# Design review: a minibinder for ribosomal protein bL21

The target is bL21, a protein of the bacterial large ribosomal subunit. The binding site combines several strands with a neighbouring loop, and the binder is a helical protein of 82 residues.

Target sequence: MYAIIETGGKQIKVEEGQSIFVEKVDAADGENVTFDKVLVVGGGETKVGAPYVDGASVTAKVEKQGRQKKINVFKYKPKKNYKRKQGHRQPYTKLTVESIKA

Starting binder: GDEDAIIRFILKLINVRNSAKKIDRFGRKYKKEFIRMVRRYSKRSVRKMRRLYKQILRNTKNKRLRKLIRKYIRRIKKRLAQ

The two are predicted to dock like this:
Amino acid sequence: MYAIIETGGKQIKVEEGQSIFVEKVDAADGENVTFDKVLVVGGGETKVGAPYVDGASVTAKVEKQGRQKKINVFKYKPKKNYKRKQGHRQPYTKLTVESIKA
Amino acid sequence: GDEDAIIRFILKLINVRNSAKKIDRFGRKYKKEFIRMVRRYSKRSVRKMRRLYKQILRNTKNKRLRKLIRKYIRRIKKRLAQ
């Protein structure tokens, strides 16, 4: 059984026991979080929401909070009036999926 | 497999569910892909498509999305009648 959830504007396929990375969720390490925006439940008789499947949820445990590594797609030496204040590392939350309720 | 592709297509459709302009663009952009899926997939998979689109139709109020989904269901019914 799998679910596809909507979180942080993204769609993520999840299965029980899986480690996943999502847009940052404000929760402490070890805390359980529940996702109720479930677009699809599959693996048996498939259910599709419009947009969300009623009564479906995914519970996951926060493993850690982190930030993504910066991506530098080209090596260009900007002129002196360029500023390096745009070192952006996107926050994420690592989760372990504990249960899918359908 | 067939199911993964069916679900990915539906998810793309769900992503545009709230904009009549985006729904119309979706219908034009993915018309050939939808027709190919209906023609080439097994009848079992095509019956699954029908069931899933009927679920969406029952659960959405958006008139433009309903219109597009009715078109999809009509194409599916034609294939299943062959």

Initially, binder helix 1 meets target strand residues I4, Q11, L39 and V40, while helix 3 meets the target loop running from E45 to P51. All structures and affinity changes here are computed, not measured. Each mutant is compared with the baseline, the best design so far, and mutation positions always refer to the binder.

## L to R at position 11

In helix 1, L11 rests against target I4, Q11 and L39. Predicted affinity decreases with arginine. R11 keeps target I4 and hydrogen-bonds to Q11 but loses L39, suggesting that the polar bond cannot replace hydrophobic packing.

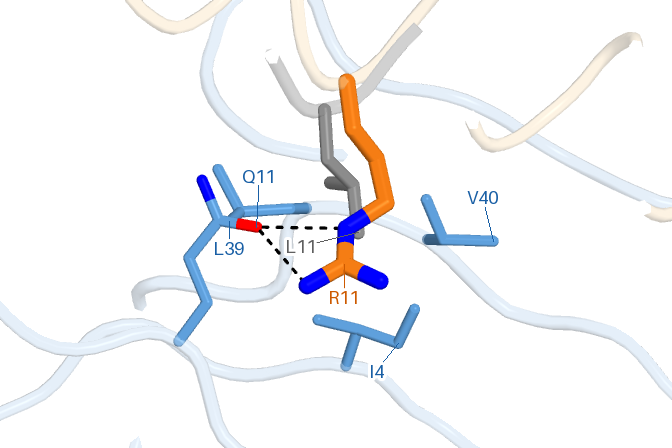
L to R at position 11, with the old side chain gray, the new one orange, and target I4, Q11, L39 and V40 blue. The close-ups each come from a single predicted structure, whose polar contacts are dashed; the text follows the consensus of the predictions, so the two can differ.

## R to L at position 17

Binder loop residue R17 touches target P51. Leucine is expected to enhance affinity, and this mutant becomes the baseline. L17 covers both target A50 and P51, which probably suit an uncharged partner. Binder I10 and I14 also gain packing, and Q55 gains a hydrogen bond to the target T46 backbone.

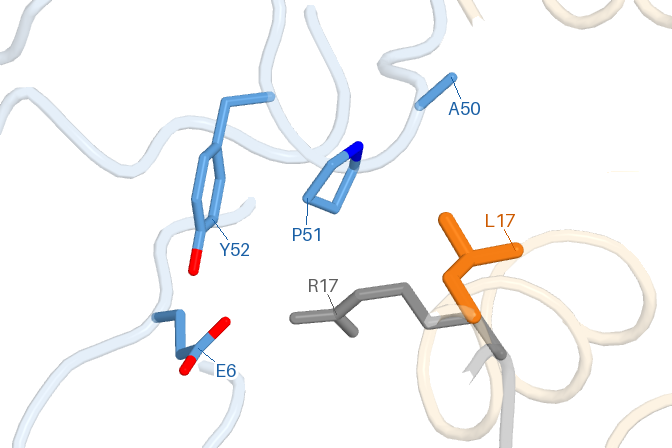
R to L at position 17, beside target E6, A50, P51 and Y52.

## L to A at position 52

L52, in helix 3, lies against target T46 and V48. With alanine, predicted affinity decreases sharply. A52 only grazes V48, and binder K48 and R51 lose their hydrogen bonds to target T46. Leucine's bulk apparently supports the surrounding contacts.

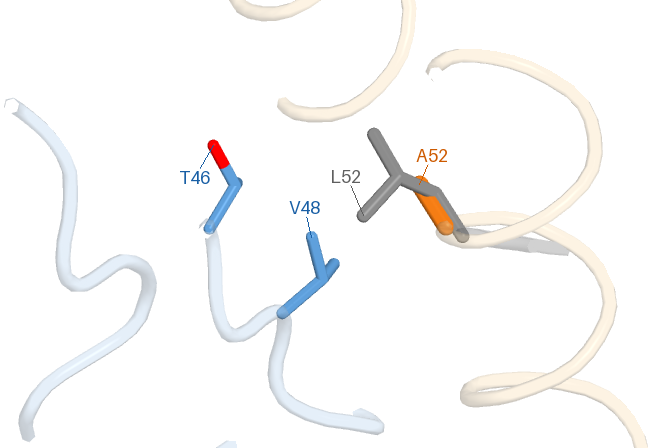
L to A at position 52, with target T46 and V48.

## S to P at position 42, L to A at position 52

Binder loop residue S42 has no lasting target contact, whereas L52 meets target T46 and V48. The pair is expected to reduce affinity greatly. P42 remains unengaged and the losses match those of alanine alone, which is probably sufficient to explain the result.

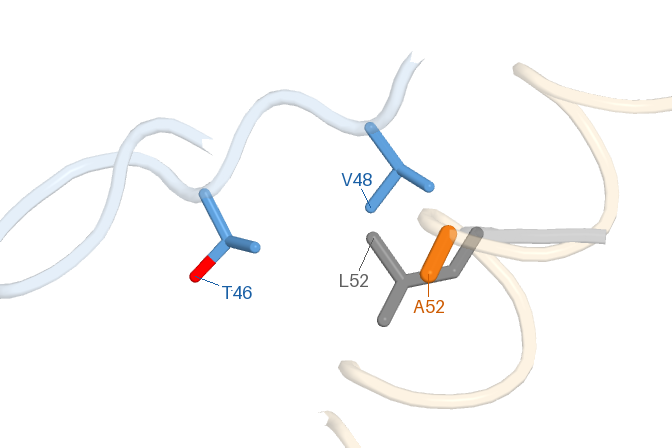
L to A at position 52 in the double mutant, near target T46 and V48.

## Q to F at position 55

From helix 3, Q55 hydrogen-bonds to the backbone of target T46 and V48 and packs against V48. Predicted affinity decreases steeply with phenylalanine. No reliable bound arrangement emerges, plausibly because the ring cannot supply those bonds.

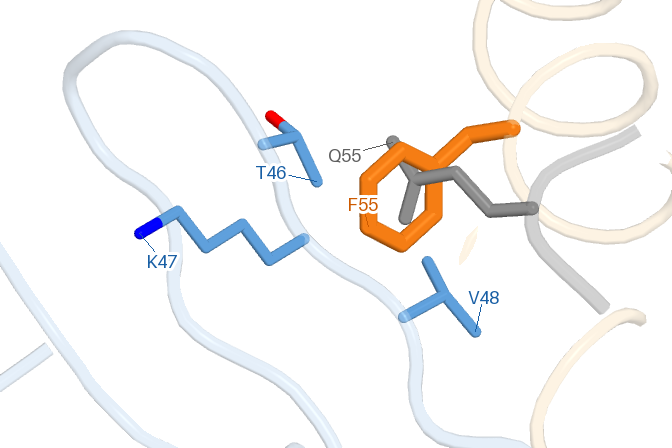
Q to F at position 55, with target T46, K47 and V48.

## L to S at position 11

In the current baseline, L11 contacts target I4 and L39. Serine brings a large decrease in predicted affinity. S11 bonds through its backbone to target Q11, but the packing disappears, as do hydrogen bonds from binder E3, K48 and R51 to target T46. Serine seems too small and polar to anchor the helix.

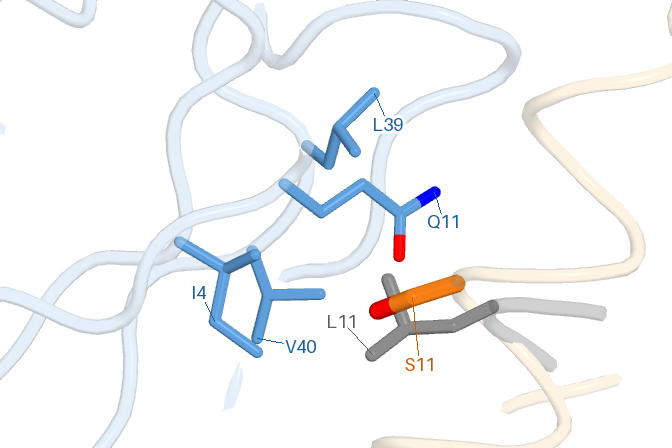
L to S at position 11, among target I4, Q11, L39 and V40.

## R to Y at position 51

Binder R51, in helix 3, hydrogen-bonds to the target T46 backbone. Tyrosine leaves predicted affinity essentially unchanged and is not adopted. Y51 instead packs against and bonds to target E45, apparently an even trade.

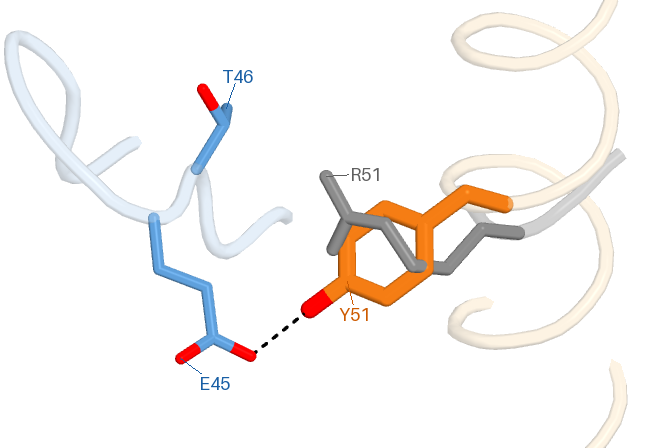
R to Y at position 51, beside target E45 and T46.

## T to W at position 60

Binder loop residue T60 just brushes target A50. Tryptophan is expected to reduce affinity substantially. W60 settles against target A50 and P51, while binder I14 and L17 lose their contacts there. The large ring likely displaces better packing than it provides.

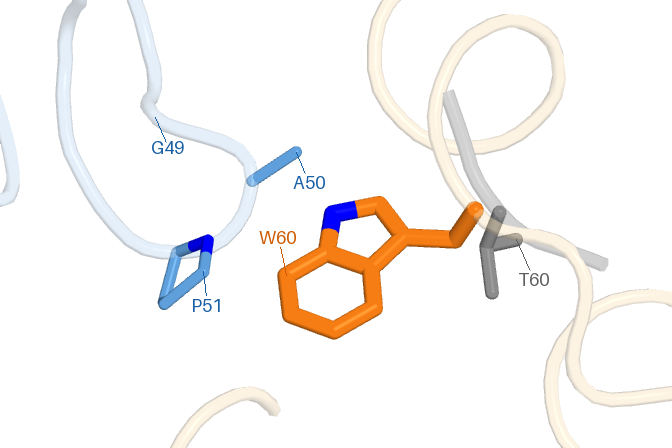
T to W at position 60, near target G49, A50 and P51, with the old binder overlaid on the new pose.

## K to L at position 12, L to R at position 17

K12, in helix 1, makes no consistent target contact, while L17 covers target A50 and P51. Predicted affinity decreases strongly. L12 finds no partner, R17 keeps only P51, and binder I10 and Q55 lose the contacts gained with L17. The reversion probably contributes, but the effect of L12 is not isolated.

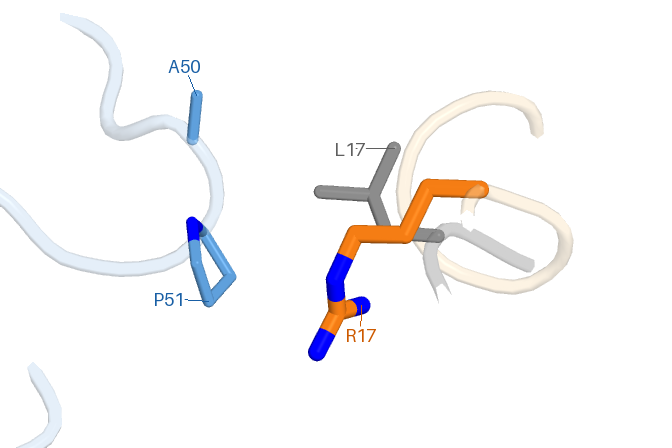
L to R at position 17, with target A50 and P51.

## L to K at position 11

Lysine replaces the leucine lying on target I4 and L39. Predicted affinity decreases severely, and the binder cannot be placed with confidence. Together with arginine and serine, this suggests that the patch needs a hydrophobic partner.

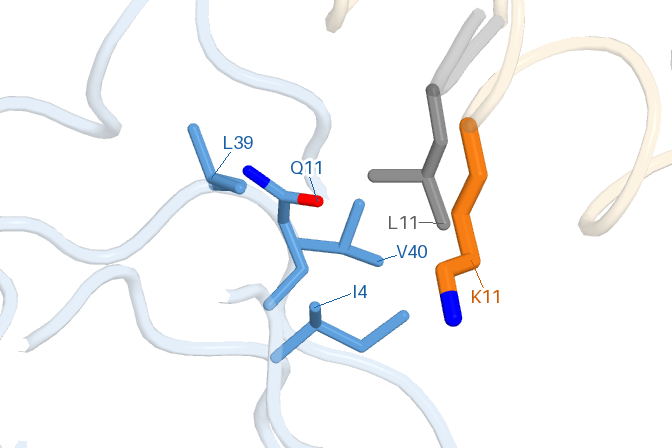
L to K at position 11, near target I4, Q11, L39 and V40.

## I to V at position 56

I56, in helix 3, presses against target V48. Shortening it to valine is expected to reduce affinity. V56 only skims target V48, G49 and A50, and binder I10 and K48 lose contacts. A new hydrogen bond from binder N59 to the target V48 backbone apparently cannot offset the looser fit.

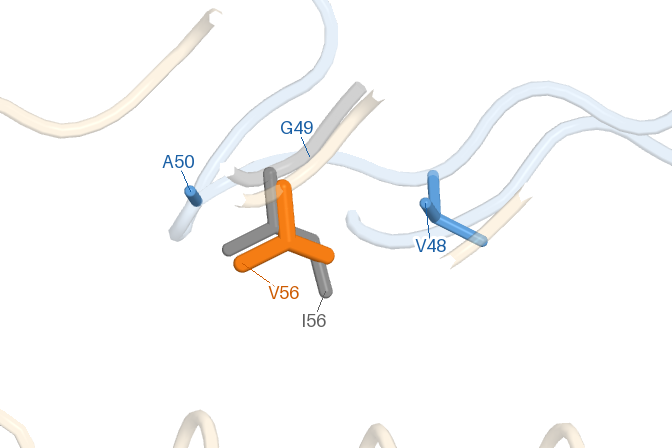
I to V at position 56, beside target V48, G49 and A50.

## I to F at position 14

In helix 1, I14 touches target P51. Predicted affinity increases with phenylalanine, which joins L17 in the baseline. F14 reaches target L39, G49 and P51, and the binder L11 backbone bonds to target Q11. Bridging strand and loop probably outweighs the contacts lost by binder I10, L17 and K48.

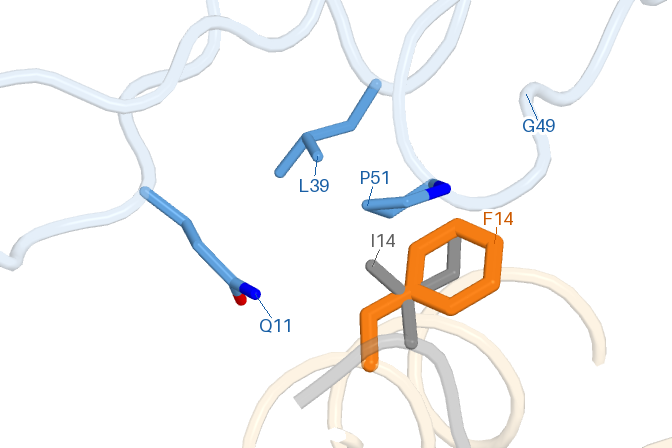
I to F at position 14, with target Q11, L39, G49 and P51.

## F to N at position 14

Asparagine replaces the ring spanning target L39, G49 and P51. The mutation decreases predicted affinity. N14 retains P51 and bonds to the G49 backbone but, like isoleucine, misses L39, which supports the value of reaching the strand.

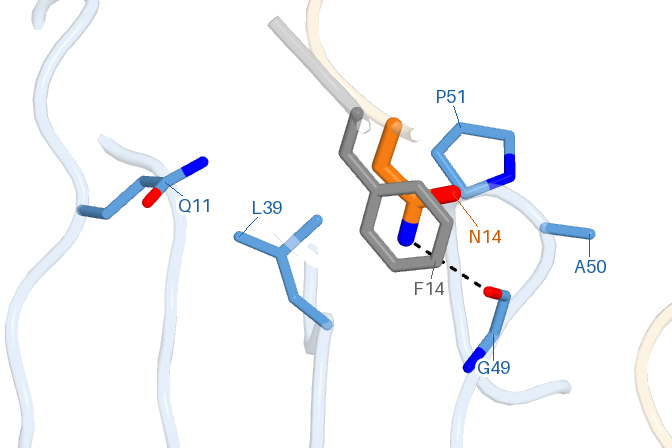
F to N at position 14, among target Q11, L39, G49, A50 and P51.

## I to N at position 56

Binder I56 packs against target V48. Asparagine is expected to reduce affinity sharply, leaving no dependable model of the complex. Given the valine result, this position seems to need both bulk and hydrophobicity.

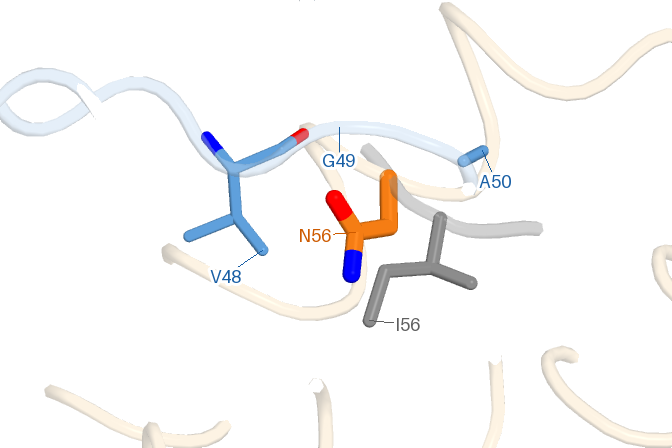
I to N at position 56, near target V48, G49 and A50.

## F to I at position 14, N to R at position 59

F14 contacts target L39, G49 and P51, while binder loop residue N59 lightly touches A50. Together the mutations greatly decrease predicted affinity. I14 keeps only P51, and binder L11 loses its backbone bond, although R59 bonds to the target V48 backbone and binder I10 and L17 regain packing. Losing the ring likely contributes; arginine's share is uncertain.

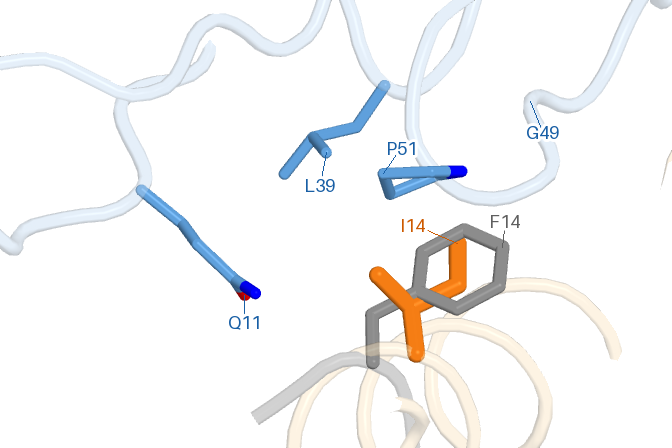
F to I at position 14, with target Q11, L39, G49 and P51.

## Q to F at position 55, with F14 present

Binder Q55 still packs against target V48 and bonds to the T46 and V48 backbone. Predicted affinity again decreases steeply, with no trustworthy pose. The added packing from F14 apparently cannot make up for losing glutamine's bonds.

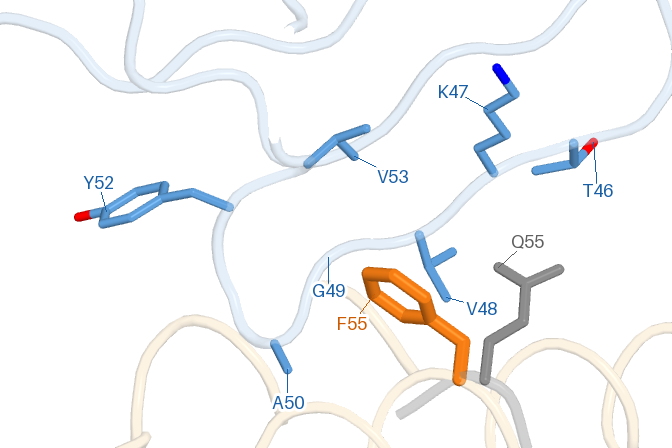
Q to F at position 55, with the mutant overlaid on the earlier design's pose beside target T46 to A50, Y52 and V53.

## N to K at position 15, N to G at position 59

N15, in helix 1, hydrogen-bonds to target Q11, and N59 grazes target A50. This pair is expected to enhance affinity, and both mutations are kept. K15 packs against Q11, G59 remains marginal at A50, and binder F14 loses target G49. These contacts do not clearly explain the gain, and neither mutation can be credited alone.

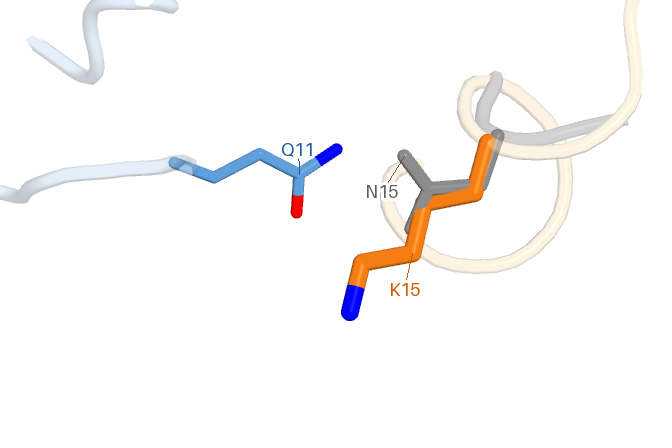
N to K at position 15, beside target Q11.

## The resulting design and what the target wants

The best design carries I to F at position 14, N to K at position 15, R to L at position 17 and N to G at position 59. Its predicted affinity increases greatly over the start, and its interface is modelled with confidence.

Final binder: GDEDAIIRFILKLFKVLNSAKKIDRFGRKYKKEFIRMVRRYSKRSVRKMRRLYKQILRGTKNKRLRKLIRKYIRRIKKRLAQ

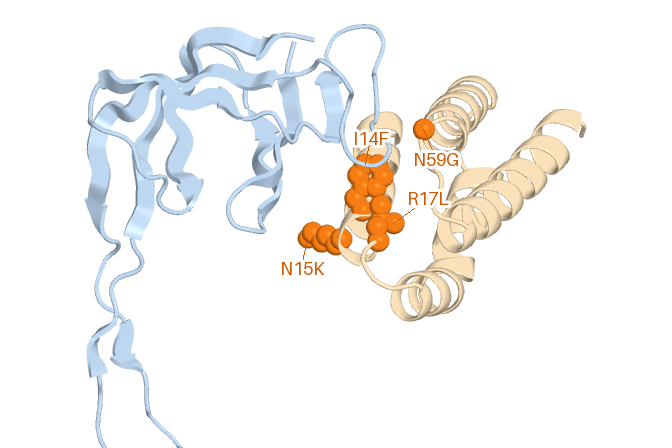
The final complex, with the target pale blue, the binder pale orange and side chains that differ from the start as orange spheres.

The predictions favor hydrophobic coverage of both strands and loop: leucine at binder position 11 against target I4 and L39, phenylalanine at 14 bridging L39 and P51, and leucine at 17 on P51. In helix 3, they favor bulky aliphatic L52 and I56 around target V48, with Q55 hydrogen-bonding to the loop's backbone. Binder position 51 accepts arginine or tyrosine, with arginine forming a salt bridge to target E45 in the final model. Binder K15 and G59 are supported only as a pair, while E3 and I7 contact target T46 and V40, respectively, but remain untested.

The predictions argue against polar or charged residues at 11, asparagine at 14, arginine at 17, smaller side chains at 52 or 56, phenylalanine at 55, and a tryptophan at 60 that competes for surface the binder already covers.